Designing a minibinder for the Apiospora DUF7888 domain-containing protein

Target sequence: MRFTATNALALLSATVTLTSATPTGHYSPNAAVAIAEERSVVQTLDRRAPVEKREILLAILTAVGTTAATAITTKAVEAAAGLIKNLANFDNAREAFTKKTADAMWAANPDPKKYAAAVCYNMSYDLQDPKGMDGLISAKMTLGPLHTDYDCFYMTANNALYTRGDGGFINLAFVSDKRCTFDRDTADLTCTA

Starting binder: MKKEYRWAVFIELEDKKSGKNFVQTFKTEEDAEIFFKALVKERIHFEIDSEYLKDYTLEEKKDELIIEFDDKVLRIIKKKLNFEEEEE

Predicted structure:
């Protein structure tokens, strides 16, 4: 079984000598049900008045980056959270959240020349160039005892995303332009300049 | 050490300018197959059986669905992942 360190302390590095805690998105695996994206019919059916017993909640834990990128990612996360809160199935909510957040970030990309990808991901990762990240929002999704944490961010061109969920539960969505190539064998994303 | 989630389902939608990608992994092929079949069933129901798409090509394989429409390609793929390192 695979766990990563709790992703809580990224902002502590802002003013003083810091601990070396590194924020990462990590968390519990599960997926059972797919939702084909898009066609409002399916989403409309899932948006019927919720059963009061359980509700999907999303809480932003950390926000890091430039004002424009962070504000856009925040709005994308909040919009997706609003859309998924009435879904009855946690697996469907995870799929919809990542896809809709990445889509919204990409549609509002504040610098399409600089940012080659918009990413939401639930496991540990490394970037080839750690400075090539912007607008990071870390968020926690819960439904009763179930939870999944996500990092959503822009990645710059001339960079790579190495997904470190090797053998763990992966829930990843991204939108990228043609500078990027996705390797299905590793789930790594590489973007040229 | 074990790598538990070695089965993946990919959803890819590409056009001339960009690509949208979703990936989810599973412990067993059976779980991935259930997820894959549900995705395929839903996509065919909402796009094809409903006649929403009028001009398309459809290729349904054992582990892959491909729909080409307009200037886009949708792929749903079930695949076993090949991790280069098993442990650390």
């Amino acid at each position: 079984m695979r766990f990563t360190a709790t992703n809580a302390l990224a902002l502590l590095s802002a003013t003083v000598t810091l601990t070396s805690a590194t924020p990462t998105g990590h968390y519990s695996p599960n997926a059972a049900v797919a939702i084909a994206e898009e066609r409002s019919v399916v989403q409309t059916l899932d948006r019927r008045a919720p059963v009061e017993k359980r509700e999907i909640l999303l809480a932003i834990l950390t926000a890091v980056g430039t004002t424009a990128a962070t504000a856009i990612t925040t709005k994308a996360v909040e919009a997706a959270a609003g859309l998924i809160k009435n879904l009855a199935n946690f697996d469907n909510a995870r799929e919809a959240f990542t896809k809709k957040t990445a889509d919204a970030m990409w549609a509002a990309n504040p610098d399409p020349k600089k940012y080659a990808a918009a990413v939401c991901y639930n496991m540990s990762y490394d970037l080839q160039d750690p400075k090539g990240m912007d607008g990071l929002i870390s968020a926690k999704m819960t439904l009763g005892p179930l939870h999944t944490d996500y990092d959503c961010f822009y990645m710059t061109a001339n960079n790579a995303l190495y997904t470190r969920g090797d053998g763990g539960f992966i829930n990843l969505a991204f939108v990228s332009d043609k500078r990027c190539t996705f390797d299905r064998d590793t789930a790594d994303l590489t973007c040229t300049a | 050490m074990k790598k538990e989630y070695r089965w993946a389902v990919f959803i890819e939608l590409e056009d001339k300018k960009s690509g949208k990608n979703f990936v989810q992994t599973f412990k067993t092929e059976e779980d991935a197959e259930i997820f894959f079949k549900a995705l395929v069933k839903e996509r065919i129901h909402f796009e094809i059986d409903s006649e929403y798409l009028k001009d398309y090509t459809l290729e349904e394989k054992k582990d892959e669905l491909i729909i080409e429409f307009d200037d886009k390609v949708l792929r749903i793929i079930k695949k076993k992942l090949n991790f280069e390192e098993e442990e650390e």

All structures and outcomes described here were computed, and none was measured in an experiment.

1. The Q24→F/E87→Q variant was predicted to lose much of the starting binder's affinity. Binder Q24 had rested against target F169, whereas the phenylalanine lay against target E95, an acidic partner ill suited to a nonpolar ring. The binder shifted, and its E4 and Y5 lost their backbone hydrogen bonds to target G167. Position 87 made no lasting contact either way, which suggested position 24 as the likelier cause.

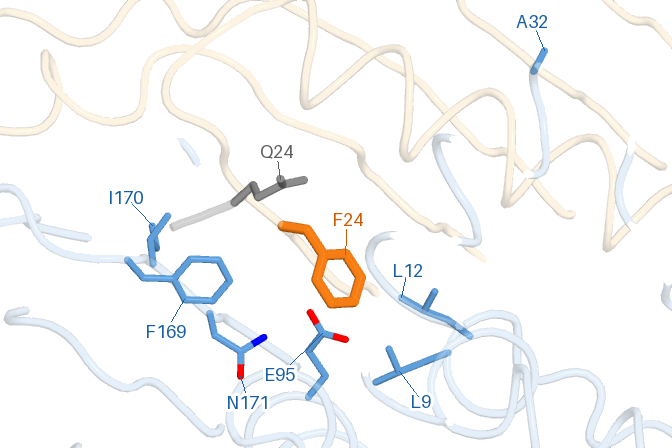
Q24→F near target E95 and F169, with the old side chain gray, the new one orange and target residues blue. The close-ups each come from a single predicted structure, whose polar contacts are dashed; some don't hold up in repeat predictions, and the text doesn't count them.

2. With I11→H/R43→M/E84→Y, predicted binding went up, and this became the reference. In the binder's first strand, I11 had only grazed the target. Histidine, with a ring that can also hydrogen-bond, packed against target F3 and K99 and bonded to the latter. Binder Y84 reached target G165, while M43 made no steady contact. The pose also moved, letting binder Q24 hydrogen-bond to target D91 and N171, so no single substitution could take the credit.

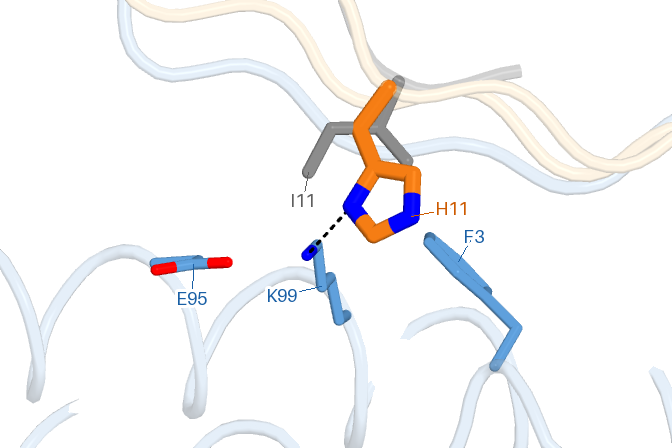
I11→H beside target F3, E95 and K99, with the old binder laid onto the new pose.

3. Carrying K17→E/K20→R, the binder was expected to be stronger still, and both substitutions were carried forward. On its second strand, R20 kept the lysine's salt bridge to target D103 and contact with V175, though not the contact with F3. Binder E17, like K17, only brushed the target. Arginine's broad charged group may have suited the aspartate better, but an unfavorable approach between binder E42 and target E95 also disappeared.

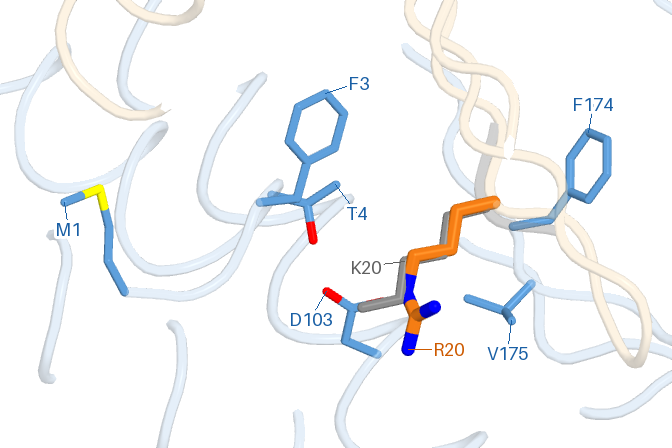
K20→R with target F3, D103 and V175.

4. For V23→K/F35→Y/I77→F, the predicted change in binding was a large decrease, and no reliable complex emerged. In the reference, binder V23 paired backbones with target L172 and packed against F182, while binder F35 and I77 touched target E95 and R184, respectively. A charge beside that hydrophobic L172/F182 patch was a plausible culprit, though either larger ring could have contributed.

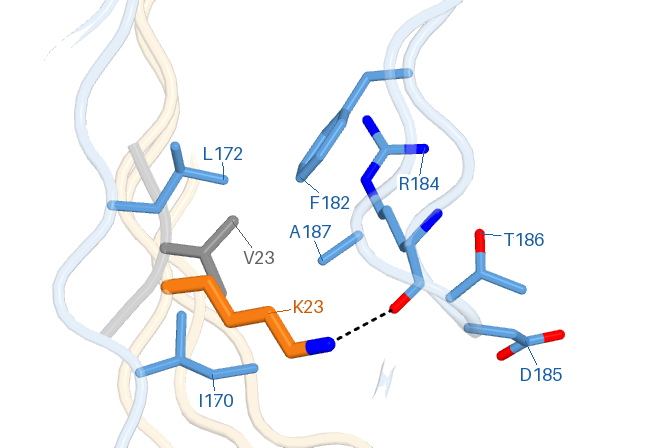
V23→K near target I170, L172 and F182.

5. The R6→K/N82→L variant kept roughly the same modelled affinity, so the reference stayed. Like the arginine, binder K6 lay against target F169, with its hydrogen bond moving from the backbone of target G167 to G168. Either long, basic side chain apparently served this loop. Binder L82 only skimmed target D185.

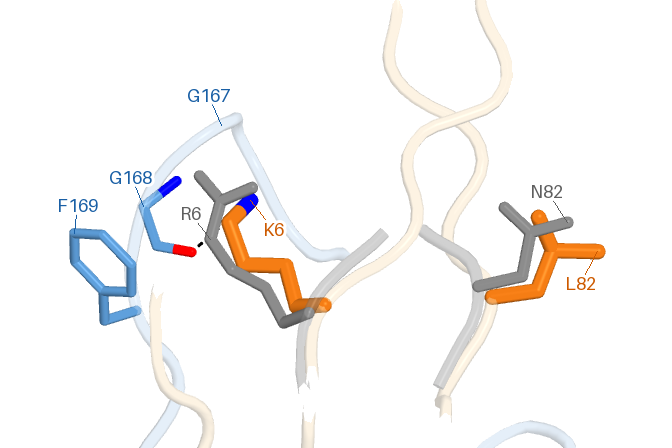
R6→K/N82→L, with target G167, G168 and F169.

6. With F22→Y/Q24→I/F46→Y, predicted binding went down. Binder Y22 gained a hydrogen bond to target D103 but left E95. Binder I24 could not reproduce glutamine's bonds to target D91 and N171, and Y46, in the binder's helix, lost the phenylalanine's packing on target N7 and A10. The pose shifted and the bond from binder H11 to target K99 broke, so the losses seemed to outweigh the new bond.

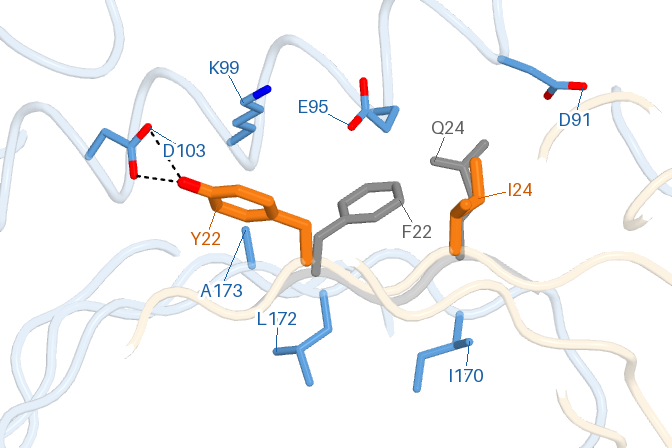
F22→Y/Q24→I among target D91, E95, K99 and D103.

7. Carrying F10→Q/F46→I/F83→S, the binder was expected to be far weaker than the reference, and it could not be placed with confidence. Binder F10 had covered target F182 and R184, F46 had met target N7 and A10, and F83 had rested on target G165 and I170. Removing these rings probably stripped nonpolar packing from separate parts of the interface, though their individual shares were unknown.

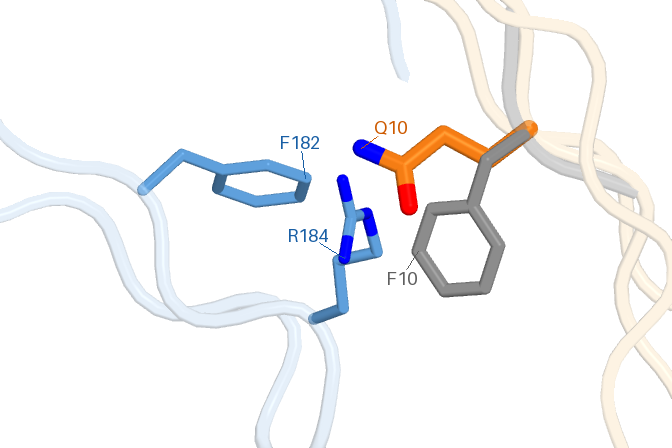
F10→Q beside target F182 and R184, with the variant laid onto the earlier pose.

8. The modelled effect of F26→W/D31→N/Y84→D was a decrease in binding. Binder F26 had been marginal, and tryptophan added a hydrogen bond to target D91, but binder Q24 lost its own bond to that residue's backbone as the pose moved. Binder Y84 had packed on target D166, whereas aspartate made no steady contact, perhaps because the acids repelled. Position 31 stayed off the interface.

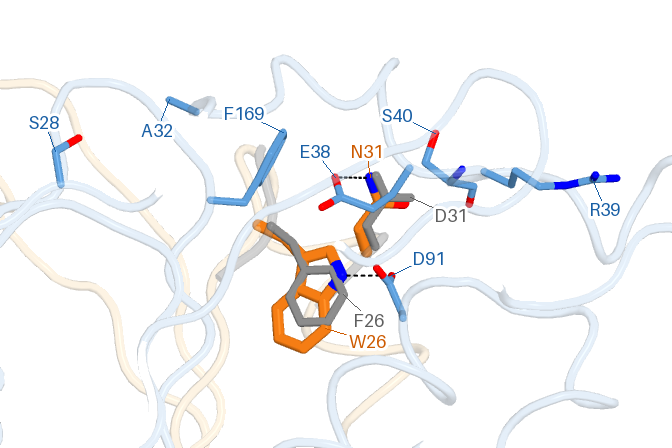
F26→W/D31→N, with target D91 and F169.

9. The Q24→R/F83→W variant lost predicted affinity. Binder R24 formed salt bridges with target D91 and E95 in place of glutamine's hydrogen bonds, and W83 kept the contacts with target G165 and I170. However, the binder shifted, separating its H11 from a bond with target K99, its N21 from target F182 and its F35 from target E95. Good local charge pairing apparently could not pay for that rearrangement.

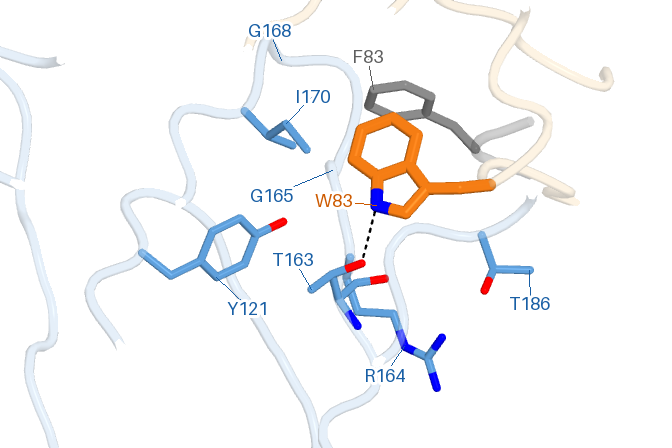
F83→W near target G165 and I170, with the old binder laid onto the new pose.

10. With S18→N/E42→D, computed binding fell. In a binder loop, N18 retained serine's contact with target W106 and added V175. On the binder's helix, D42 lost glutamate's contact with target N7, probably because it was shorter. The pose shifted too, costing the packing of binder L13 on target F3 and the bond from binder Q24 to target D91.

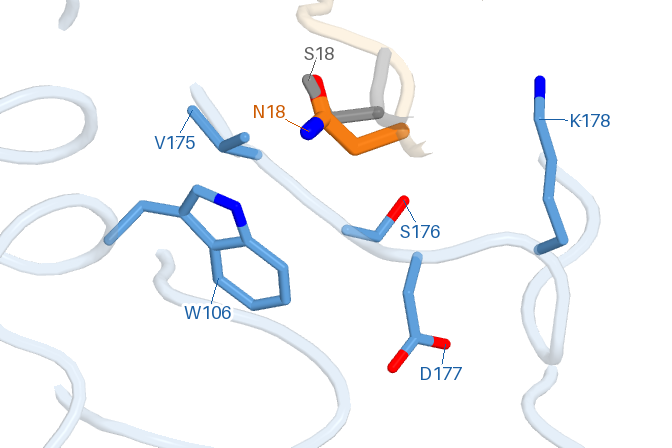
S18→N beside target W106 and V175.

11. Carrying F10→T/V23→T/K79→T, the binder was predicted to be much weaker, and it docked differently. Binder T10 hardly reached target F182 and R184, and T79 gave up the salt bridge to target D185. Binder T23 paired backbones with target F174 instead of L172, suggesting that the strands had slipped out of register. Small, polar threonines seemed poor replacements for the original packing and charge.

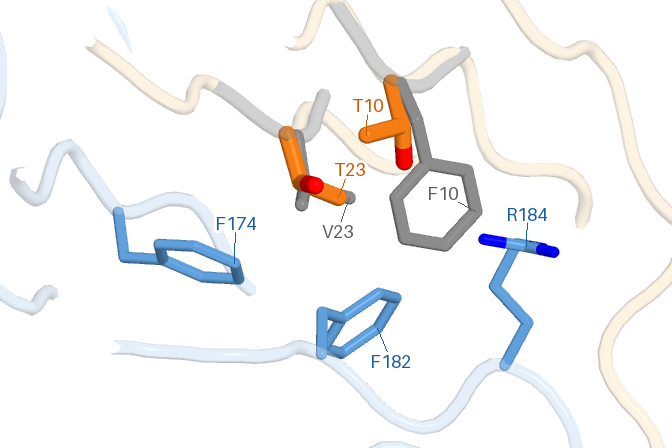
V23→T/F10→T with target F174, F182 and R184, the old binder laid onto the new pose.

12. For S18→Q/T25→I, the predicted change was a steep drop in binding. Binder Q18 hydrogen-bonded to target W106. Binder I25 kept the backbone pairing and packing with target I170 but lacked the hydroxyl that had given threonine an extra bond to that backbone. The binder moved and lost packing on target F3, F169 and F182. The hydroxyl may have steadied the strand, although position 18 could also have been responsible.

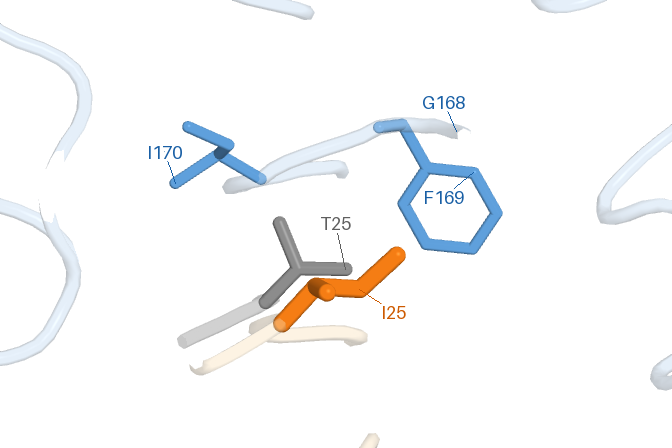
T25→I beside target G168, F169 and I170.

13. The F22→L/F26→A variant lost a great deal of predicted affinity and gave no trustworthy pose. Binder F22 had lain across E95 and K99 on a target helix, where leucine would offer less surface. Binder F26 had scarcely touched the target, so any cost of alanine there may have come through the binder's own fold.

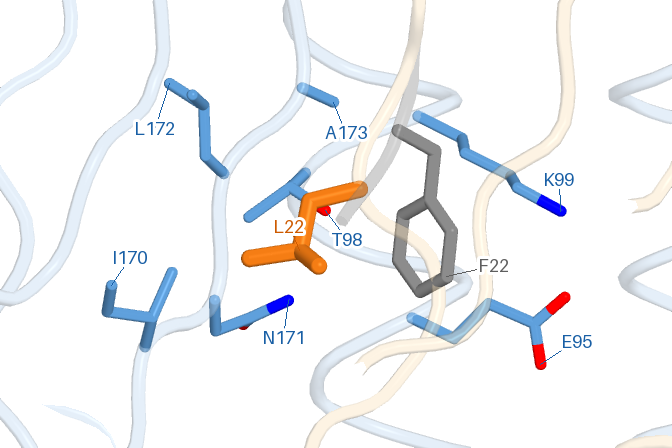
F22→L near target E95 and K99, with the variant laid onto the earlier pose.

14. With H11→A/Q24→F/E42→L, predicted binding went down sharply, leaving no dependable complex. Alanine removed the ring that had engaged target F3 and K99, phenylalanine could not hydrogen-bond to target D91 or N171, and leucine replaced the polar partner of target N7. The combined loss of polar contacts was a reasonable explanation.

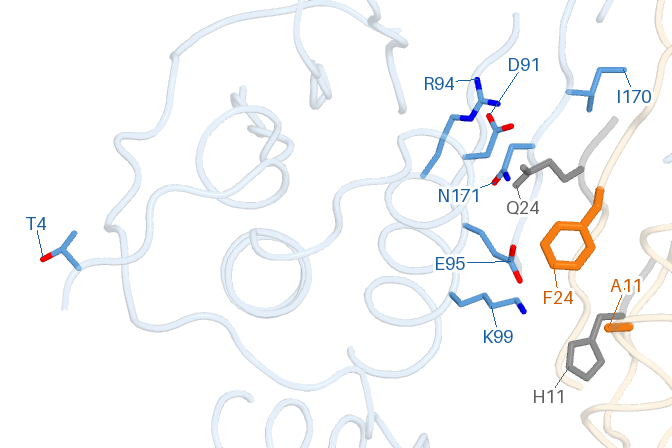
Q24→F/H11→A among target D91, E95, K99 and N171.

15. Carrying F22→W/Q24→M/E47→P, the binder was expected to bind about as well as the reference, which was retained. Despite a shifted pose, binder W22 still covered target E95 and K99, added A173 and hydrogen-bonded to N171. Flexible M24 traded glutamine's bonds for packing along target D91, R94, E95 and N171, so those bonds appeared replaceable in this combination. Binder position 47 lost only a faint contact with target F3.

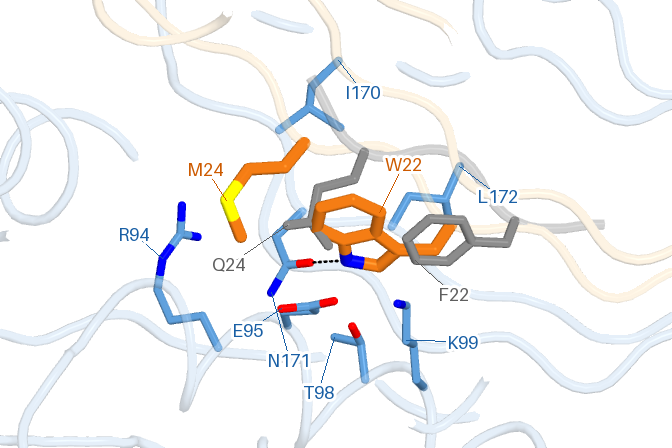
F22→W/Q24→M with target R94, E95, K99 and N171.

16. The computed effect of E12→K/F22→Y/V23→A was a large decrease in binding, with no credible pose. Binder E12 had formed a salt bridge with target R184, which lysine would be expected to repel. Alanine at binder position 23 offered less packing against target F182, and Y22 put a hydroxyl near the target helix. Any of these could have contributed.

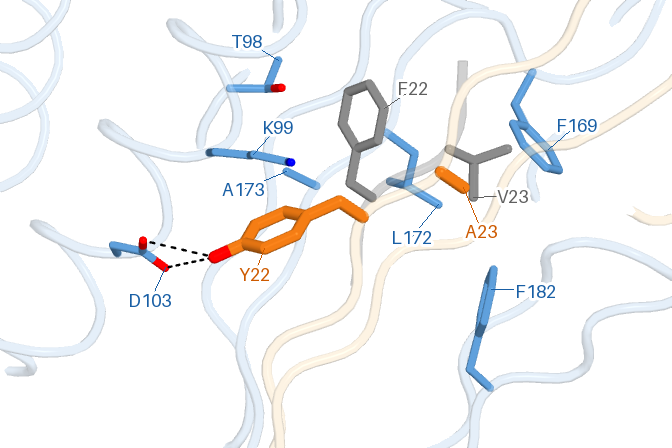
F22→Y/V23→A near target K99, D103, L172 and F182.

The best design overall was variant 3, which carried I11→H/K17→E/K20→R/R43→M/E84→Y relative to the start and had a confidently predicted interface.

Final binder: MKKEYRWAVFHELEDKESGRNFVQTFKTEEDAEIFFKALVKEMIHFEIDSEYLKDYTLEEKKDELIIEFDDKVLRIIKKKLNFYEEEE

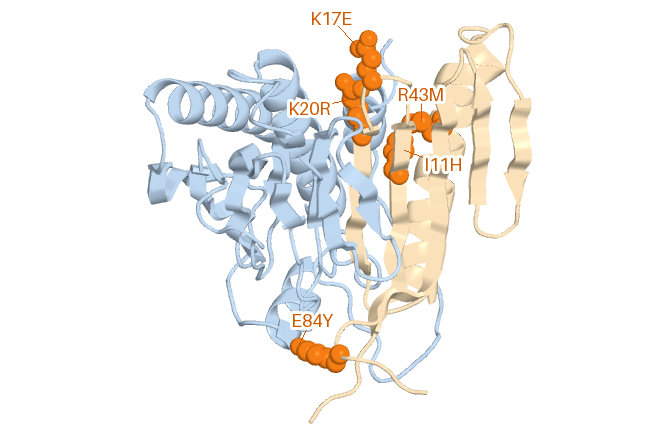
The final complex, with the target pale blue, the binder pale orange and the substituted side chains as orange spheres.

The predictions favored a binder whose second strand paired, through G19, N21, V23 and T25, with target S176, F174, L172 and I170. They favored nonpolar binder residues F10 and V23 against target F182, threonine at 25, and a large ring at 22 (phenylalanine, or tryptophan alongside M24) over target E95 and K99. Binder position 24 suited an unbranched, neutral side chain, and H11 supplied both packing and a hydrogen bond. Around this core, the preferred design matched binder E12 to target R184, binder R20 to target D103 and binder K79 to target D185, with rings at binder positions 46, 83 and 84.

Since substitutions always came in groups, these preferences remained inferences. The predictions argued against shrinking the packing residues, putting charge or polarity at binder position 23, placing phenylalanine at 24, reversing the charge at 12, or adding a polar bond at the expense of neighboring contacts.